# Designing an antibody Fv against a DUF4911 domain-containing protein

The target is a bacterial DUF4911 domain-containing protein: MFYNEYAMIIYVKLKDPSNTVYFQSIIGTYSHLAWTRTEDAKEGLIKIISTNERVDEVKELLRNLKDEIEFEEVKI

The starting Fv, with heavy (HC) and light (LC) chains each numbered sequentially: VH: EVKLQESGPSLVKPSQTLSLTCSVTGDSIRRYAISWIRQFPGNRLEYMGFVLYGGLTNYNPSLKSRISITRDTSKNQYYLDLNSVTTEDTAVYYCANFPFIYWGQGTTVTVSS VL: DIELTQSPATLSVTPGNSVSISCRASQSINFNNEIDLLFWYQQKSHESPRLLIKYATTLQSGIPSRFSGSGSGTDFTLSINSVETEDLAVYFCQQIVDDGFTFGGGTKLEIK

Predicted structure:
């Protein structure tokens, strides 16, 4: 049996774009789960790159962050 | 505005668990990730860990085997448990938000027989 | 863990003069090639640390403009222009890139 690991991408949009660095700093403390990239600083759009094996843990982290930072998952 | 206050015993015996509380008061709208930092004699600062408001934790790898950070959001209190202490755990213990803007006054804990 | 080395360990300065404090990281603390996750704190005697500079260069709200931060990657500087007697303190840098969130060893600023 061969396992296929592949990238999983989540886009989030921060209500307050000034929280972009704070948001990414929290994700950075869990860098084994995901990588991030600012897609649009003015709109607070952030791309989160994980894997099929880790994405559920990333979603749990995002769920925890919603108590502190207003954002929504968006489709691109 | 937001105020953080550490509380707990000032003296703990070796091999016991150090338990501290951080009480967060003030501006009632903001929900904080709370960190614990300690300062040893001689001024060296060490980050211990944080807990998100939602409960997920991050710990300094040097402490991961003996630290637990939890919270009770209904009381706006955050807790530090450090197991199996030695005299080398003698320090001033601070709570702070993440990313370390608001700090408590600190509480001195001595580990001694 | 990423180690932070501060220099000098102690500075003496006459009020009105300027000083610089160095913080060097053992590895880059630039996160995602976008921002340096380096912070500067002031700690006066018998007080808790106070945030001065966040993200290497951004002055924290309420901090006097005579404080500034510069540098990138591994080499960072806190500058204090026209030092005042109230600036007597120990100054620390901190990184938050790896899980250690390590602090520098501190620089004691003394006023002559």
């Amino acid at each position: 049996m061969f396992y296929n690991e592949y990238a999983m991408i989540i886009y989030v949009k921060l209500k307050d774009p000034s929280n972009t660095v704070y948001f990414q700093s929290i994700i950075g403390t869990y860098s084994h789960l995901a990588w991030t990239r600012t897609e649009d600083a003015k709109e607070g759009l952030i791309k989160i790159i994980s894997t099929n094996e880790r994405v559920d843990e990333v979603k749990e982290l995002l769920r925890n962050l919603k108590d502190e930072i207003e954002f929504e998952e968006v489709k691109i | 505005e937001v105020k953080l206050q550490e509380s707990g015993p000032s003296l703990v015996k070796p091999s016991q668990t150090l338990s501290l509380t951080c009480s967060v008061t003030g501006d009632s709208i903001r929900r904080y990730a709370i960190s614990w930092i300690r300062q040893f004699p001689g001024n060296r600062l060490e980050y211990m860990g944080f807990v998100l408001y939602g409960g997920l934790t991050n710990y300094n790898p040097s402490l991961k085997s003996r630290i637990s950070i939890t919270r009770d959001t209904s009381k706006n209190q955050y807790y530090l448990d450090l197991n199996s202490v030695t005299t080398e755990d003698t320090a001033v213990y601070y709570c702070a938000n993440f990313p370390f803007i608001y700090w408590g006054q600190g509480t001195t804990v001595t580990v001694s027989s | 863990d990423i180690e932070l080395t501060q220099s000098p360990a102690t500075l003496s300065v006459t009020p009105g003069n300027s000083v610089s404090i160095s913080c060097r990281a053992s590895q880059s603390i630039n996160f995602n090639n976008e921002i340096d996750l380096l912070f500067w704190y002031q700690q006066k005697s018998h007080e808790s640390p106070r945030l001065l500079i966040k993200y290497a260069t951004t002055l924290q709200s309420g901090i006097p403009s005579r404080f500034s931060g510069s540098g990138s990657g591994t080499d960072f500087t806190l500058s204090i222009n026209s030092v005042e007697t109230e600036d007597l303190a120990v100054y620390f840098c901190q990184q938050i890139v790896d899980d250690g969130f390590t602090f520098g060893g501190g620089t004691k600023l003394e006023i002559k």

All structures and outcomes here are computed predictions, not measurements.

## Round 1: HC Pro99Leu

With HC Pro99Leu, predicted affinity falls sharply from that of the starting design. The CDR-H3 proline rests against target Tyr22, whereas the variant cannot be placed reliably. The rigid ring may hold the loop in shape.

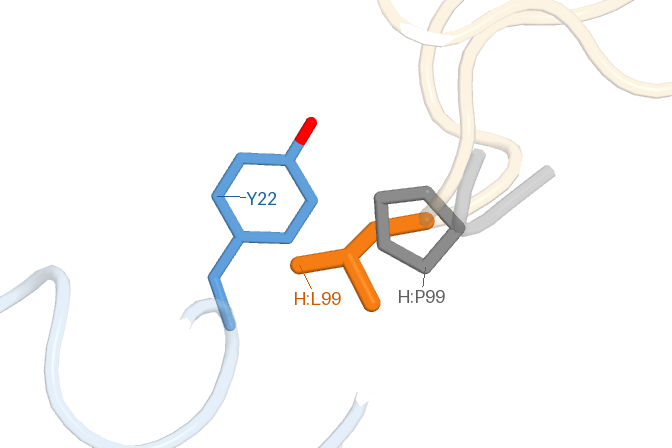
HC Pro99Leu beside target Tyr22, with the old side chain gray, the new one orange and the target blue. Only one of the repeated predictions is pictured each time, with dashes for its possible hydrogen bonds; only those that persist from model to model count as bonds in the text.

## Round 2: HC Leu56Lys/LC Phe31Tyr

HC Leu56Lys/LC Phe31Tyr is far less likely to bind, by the model. In CDR-H2, Leu56 lies against target Tyr30, Leu61 and Asn64; in CDR-L1, Phe31 covers target Gly28. No dependable complex emerges afterward. Lysine's charge may suit that largely nonpolar patch poorly, but either replacement could be responsible.

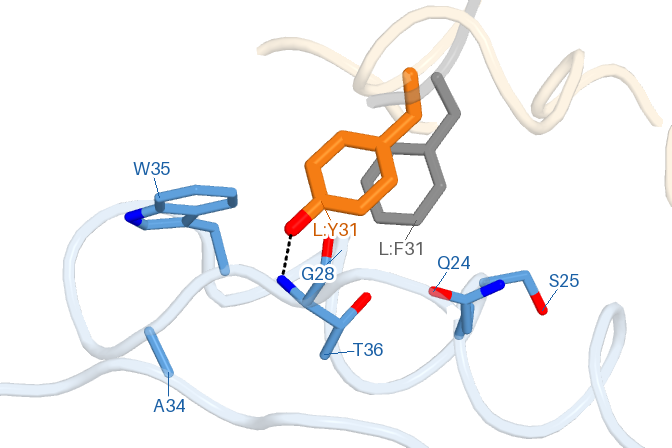
LC Phe31Tyr with target Gln24, Ser25, Gly28 and Trp35.

## Round 3: LC Asp98Gly

Predicted affinity rises with LC Asp98Gly, which becomes the running best. Neither residue at this CDR-L3 position steadily touches the target, so contacts do not explain the gain. Removing a charge or freeing the backbone might help.

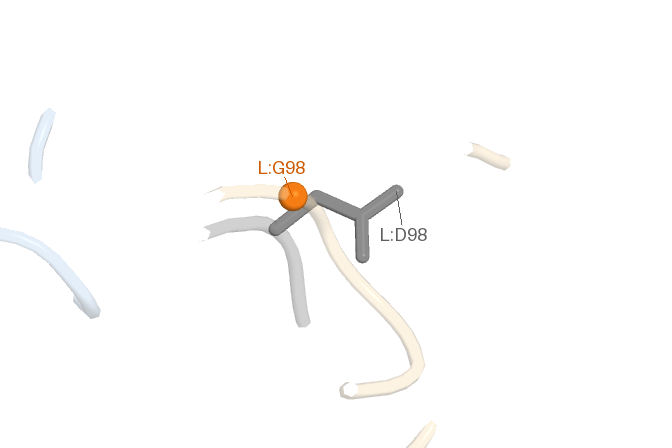
LC Asp98Gly, with no target residue near enough to draw.

## Round 4: HC Arg30Ile/LC Asn32Leu

HC Arg30Ile/LC Asn32Leu brings a steep fall in predicted affinity. Arg30 in CDR-H1 only grazes target Tyr22, but Asn32 in CDR-L1 hydrogen-bonds to the backbone and side chain of target Thr36. The variant's placement is uncertain. Leucine's side chain cannot make those bonds, a plausible cause that the pair does not isolate.

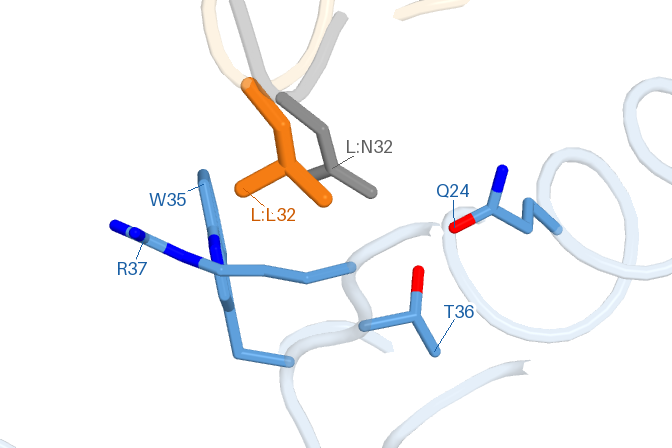
LC Asn32Leu, overlaid on the earlier pose, with target Gln24, Trp35, Thr36 and Arg37.

## Round 5: LC Asn32Gln

LC Asn32Gln leaves predicted affinity about level and is not kept. Glutamine preserves the hydrogen bonds to target Thr36 and also leans on target Trp35. The longer amide apparently does the same job here.

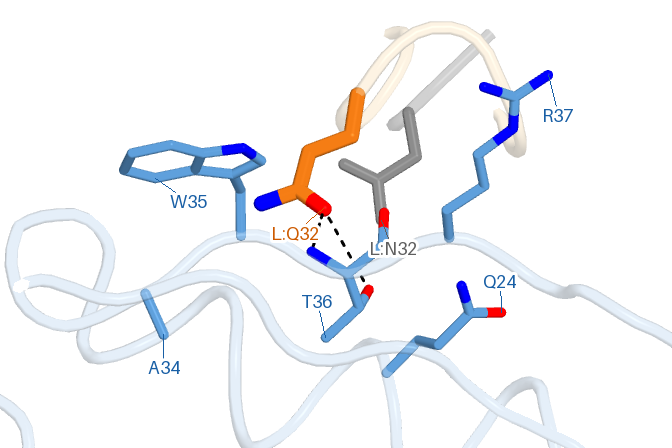
LC Asn32Gln with target Gln24, Trp35 and Thr36.

## Round 6: LC Asp99His

By the model, LC Asp99His is about as likely to bind as the running best, which stands. The CDR-L3 aspartate has no stable target contact, and histidine merely brushes target Thr29 and His32, seemingly too lightly to matter.

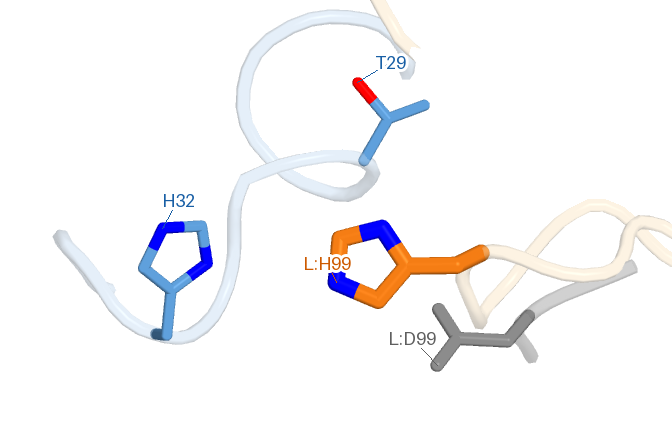
LC Asp99His near target Thr29 and His32.

## Round 7: HC Leu56Tyr/LC Phe31Leu

With HC Leu56Tyr/LC Phe31Leu, predicted affinity rises, and both join LC Gly98 in the running best. HC Tyr56 still lies against target Leu61 and Asn64 and reaches Glu60, giving up Tyr30 and its backbone bond to Asn64. Another backbone bond to target Asn64 shifts from HC Gly55 to Gly54. The smaller LC Leu31 retains target Gln24 but leaves Gly28. Tyrosine's broad ring may cover the helix better, though the credit cannot be divided.

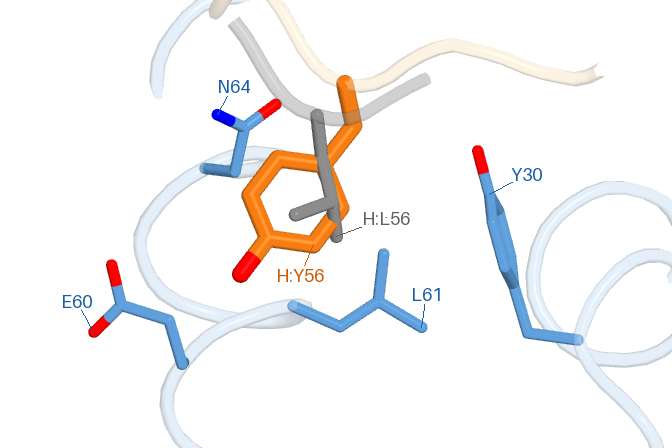
HC Leu56Tyr with target Tyr30, Glu60, Leu61 and Asn64.

## Round 8: HC Ile101Phe/LC Asn32Gln

Predicted affinity falls far with HC Ile101Phe/LC Asn32Gln. Neither residue at HC 101, in CDR-H3, steadily meets the target. LC Gln32 stays against target Trp35 but loses asparagine's hydrogen bonds to Trp35 and Thr36. That loss may contribute, or the bulkier phenylalanine may disturb the Fv internally.

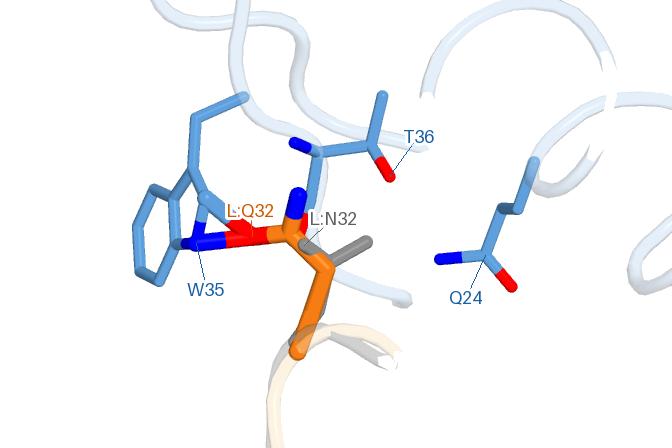
LC Asn32Gln beside target Gln24, Trp35 and Thr36.

## Round 9: HC Tyr56Leu/LC Asn32Gln

HC Tyr56Leu/LC Asn32Gln is less likely to bind, by the model. Leucine recovers target Tyr30 and the backbone bond to Asn64 but loses Glu60. Of LC Asn32's hydrogen bonds, glutamine keeps only that to the target Thr36 backbone. Since glutamine alone is neutral in round 5, losing tyrosine may be the cost, although the backgrounds differ.

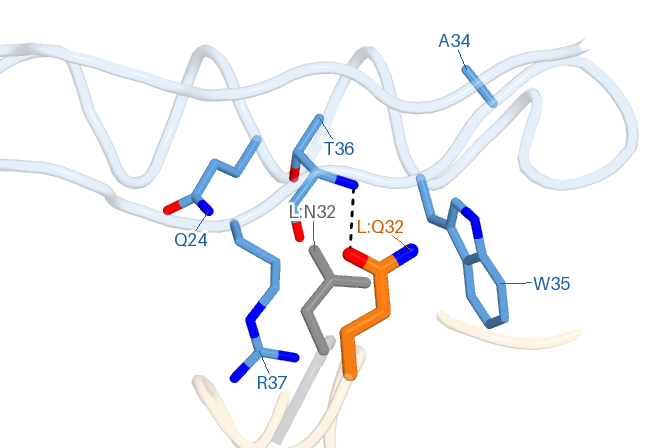
LC Asn32Gln with target Gln24, Trp35, Thr36 and Arg37.

## Round 10: LC Asp99His

On the current running best, LC Asp99His makes predicted affinity fall. Histidine skims target Thr29, where aspartate has no lasting contact. Elsewhere, some contacts form, but HC Asn58, LC Asn32 and LC Glu34 lose packing against target Thr29, Thr36 and Arg37, respectively. The contrast with round 6 suggests an indirect, context-dependent effect.

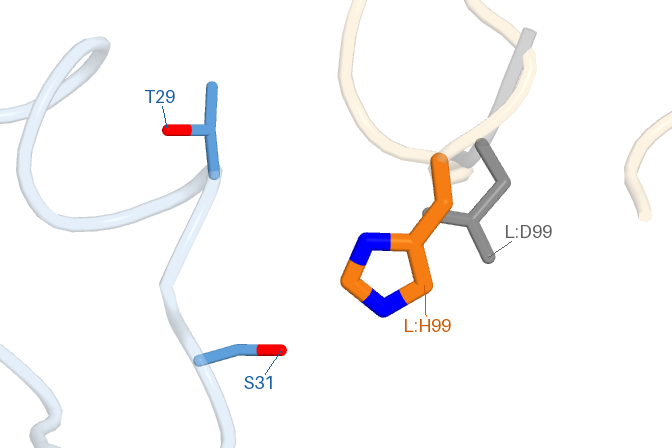
LC Asp99His near target Thr29 and Ser31.

## Round 11: HC Ala33Ile/Tyr56Gln

The model makes HC Ala33Ile/Tyr56Gln much less likely to bind. In CDR-H1, alanine just reaches target Tyr22 and Glu68, while isoleucine presses on Ile26 and Glu68. HC Leu52 and Tyr53 lose their respective packing on those same residues, suggesting crowding. HC Gln56 hydrogen-bonds to target Asn64 and trades Glu60 for Tyr30, so it may share the blame.

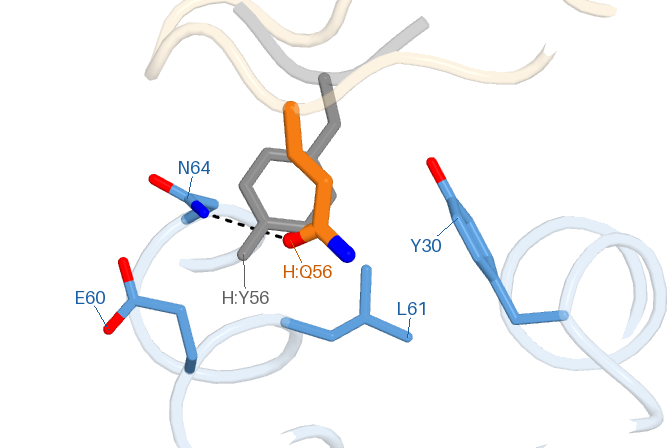
HC Tyr56Gln with target Tyr30, Glu60, Leu61 and Asn64.

## Round 12: HC Gly54Gln/Tyr56Ser

With HC Gly54Gln/Tyr56Ser, predicted affinity falls steeply. Beforehand, the glycine backbone bonds to target Asn64 and tyrosine covers Glu60, Leu61 and Asn64; afterward, no trustworthy arrangement appears. CDR-H2 may need glycine's flexibility, a large side chain at 56, or both.

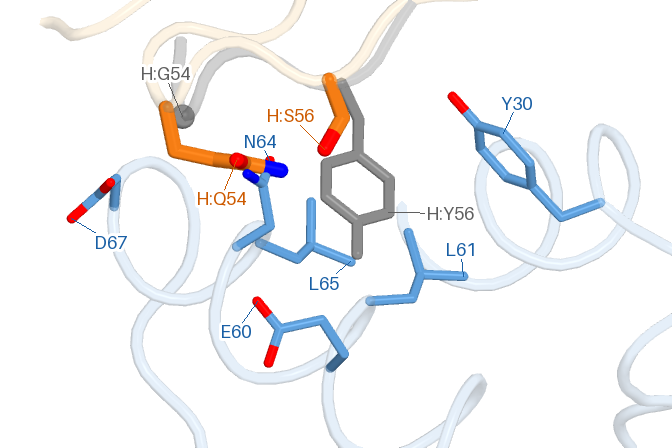
HC Gly54Gln/Tyr56Ser, overlaid on the earlier pose, with target Tyr30, Glu60, Leu61 and Asn64.

## Round 13: LC Phe101Ile

LC Phe101Ile is more likely to bind, by the model, and is carried forward. The CDR-L3 phenylalanine sits against target Thr29, which isoleucine scarcely reaches. Meanwhile HC Phe50 gains target Ile26 and Tyr30, and HC Leu52 gains target Asn64, although some contacts disappear, including HC Gly54's backbone bond. Less bulk may let CDR-H2 settle closer.

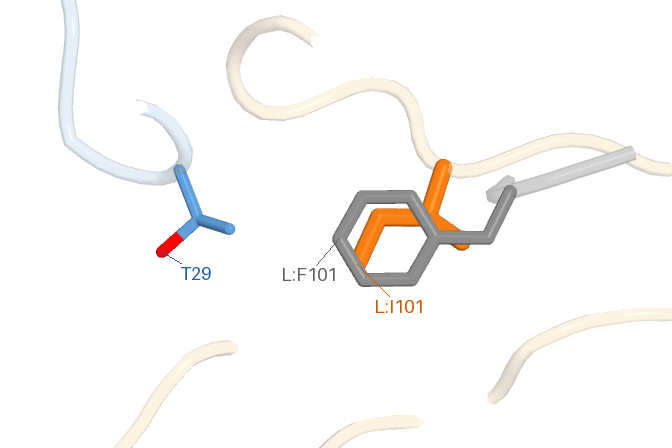
LC Phe101Ile beside target Thr29.

## Round 14: LC Val97Tyr

Predicted affinity hardly moves with LC Val97Tyr, so valine stays. In CDR-L3, valine grazes target Gly28, while tyrosine finds no consistent partner. Hydrogen bonding to target Gln24 passes from LC Glu34 to Asn32, and bonds to target Thr36 and the Thr38 backbone lapse without evident cost.

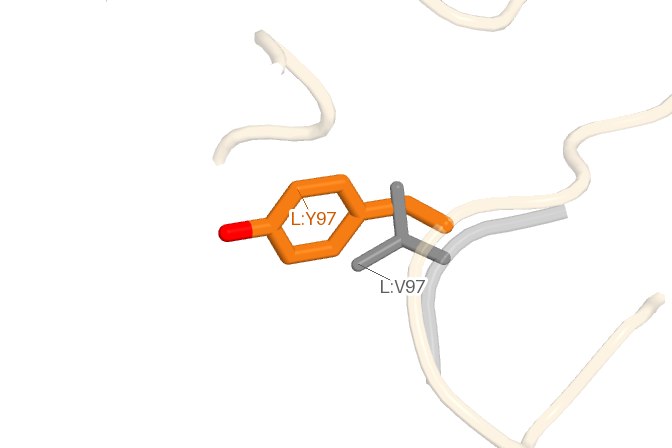
LC Val97Tyr, with no target residue close enough to show.

## Round 15: LC Asn32Gln

LC Asn32Gln alone again leaves predicted affinity essentially unchanged, and the running best keeps asparagine. Glutamine rests on target Thr36 without asparagine's hydrogen bonds to it, so those bonds appear dispensable in this background.

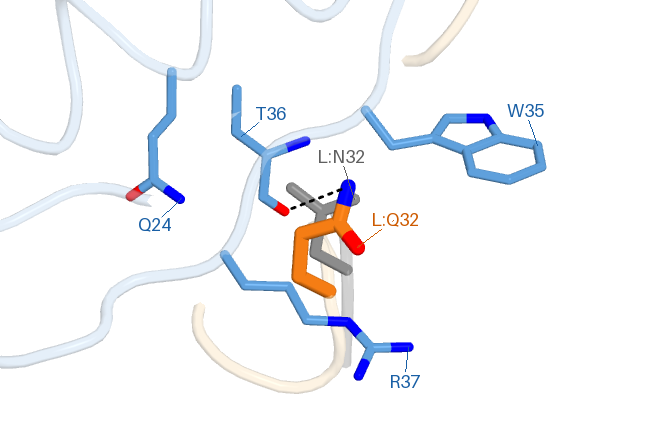
LC Asn32Gln near target Gln24, Trp35, Thr36 and Arg37.

## Round 16: LC Asp99His/Ile101Leu

LC Asp99His/Ile101Leu is about equally likely to bind, by the model, and is not adopted. Histidine loses aspartate's glancing contacts with target Thr29, Ser31 and His32, while leucine meets Thr29 more fully than isoleucine. Both could be neutral, or their effects could cancel.

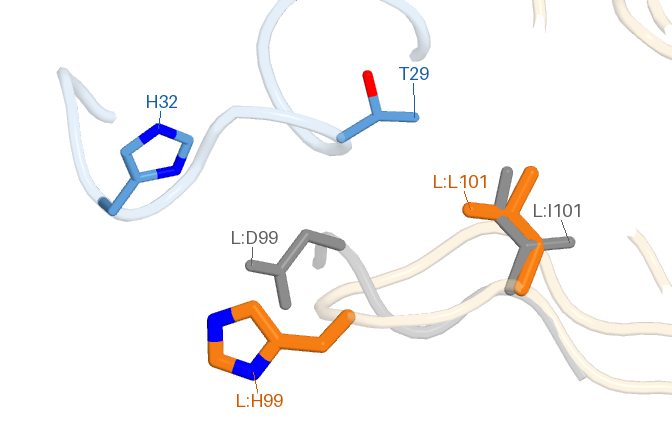
LC Asp99His/Ile101Leu with target Thr29 and His32.

## Round 17: HC Tyr53Arg/LC Ile96Ser

Predicted affinity falls with HC Tyr53Arg/LC Ile96Ser. In CDR-H2, arginine keeps target Asp67 and the backbone bond to Glu68, but loses tyrosine's packing on Glu68 and forms no salt bridge. In CDR-L3, isoleucine brushes target Ser25 and Thr29, serine only Thr29. HC Phe98 also loses its packing on both. Either replacement may loosen the fit.

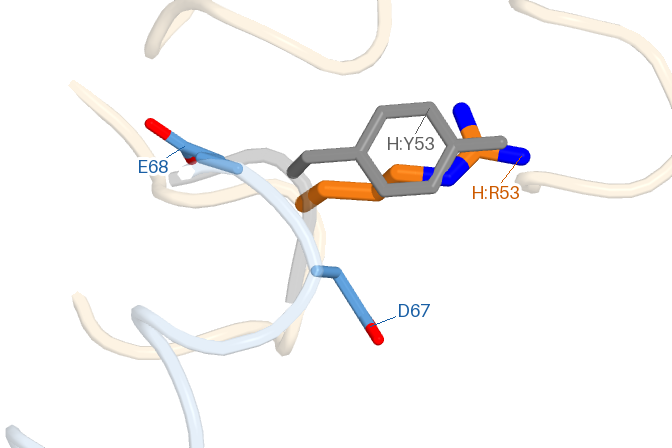
HC Tyr53Arg beside target Asp67 and Glu68.

## The design with HC Leu56Tyr and LC Phe31Leu/Asp98Gly/Phe101Ile

The overall best comes from round 13, with predicted affinity far above the start and a confidently modelled interface: VH: EVKLQESGPSLVKPSQTLSLTCSVTGDSIRRYAISWIRQFPGNRLEYMGFVLYGGYTNYNPSLKSRISITRDTSKNQYYLDLNSVTTEDTAVYYCANFPFIYWGQGTTVTVSS VL: DIELTQSPATLSVTPGNSVSISCRASQSINLNNEIDLLFWYQQKSHESPRLLIKYATTLQSGIPSRFSGSGSGTDFTLSINSVETEDLAVYFCQQIVGDGITFGGGTKLEIK

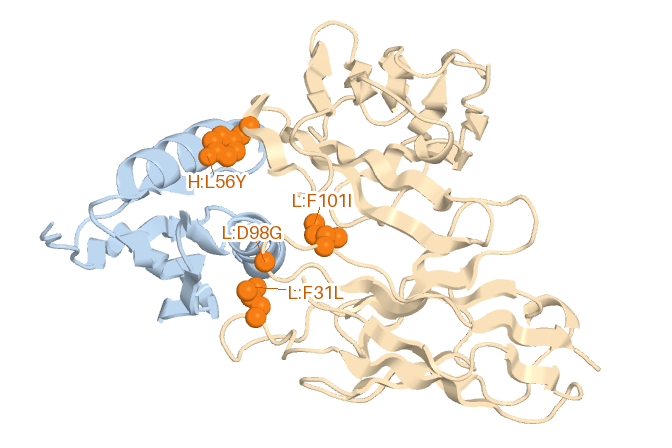
The whole complex, with the target pale blue, the binder pale orange and replaced side chains as orange spheres.

## What this target wants

The predictions favor aromatic and nonpolar heavy-chain residues over the target's helices. HC Phe50, Leu52, Phe98 and Pro99 together cover target Tyr22, Ile26 and Thr29. HC Tyr56 spans target Tyr30, Glu60, Leu61 and Asn64, while HC Tyr53 lies on target Asp67 and Glu68. HC Arg31 adds a salt bridge to target Asp67, and HC Thr57 and Asn58 hydrogen-bond to target Tyr30 and Thr29.

On the light chain, they favor an amide at LC 32 facing target Thr36, with LC Glu34 bonding to target Gln24 and Thr38. LC Leu31 rests on target Gln24, and LC Ile35 and Tyr55 on target Val21. CDR-L3 fares better with isoleucine than phenylalanine at LC 101, and with glycine at LC 98, whose backbone ultimately bonds to that of target Gly28.

The predictions disfavor leucine at HC 99, and histidine at LC 99 offers no gain. On the weaker evidence of paired replacements, they also discourage lysine, glutamine or serine at HC 56, added bulk at HC 33, 54 or 101, arginine at HC 53 and leucine at LC 32.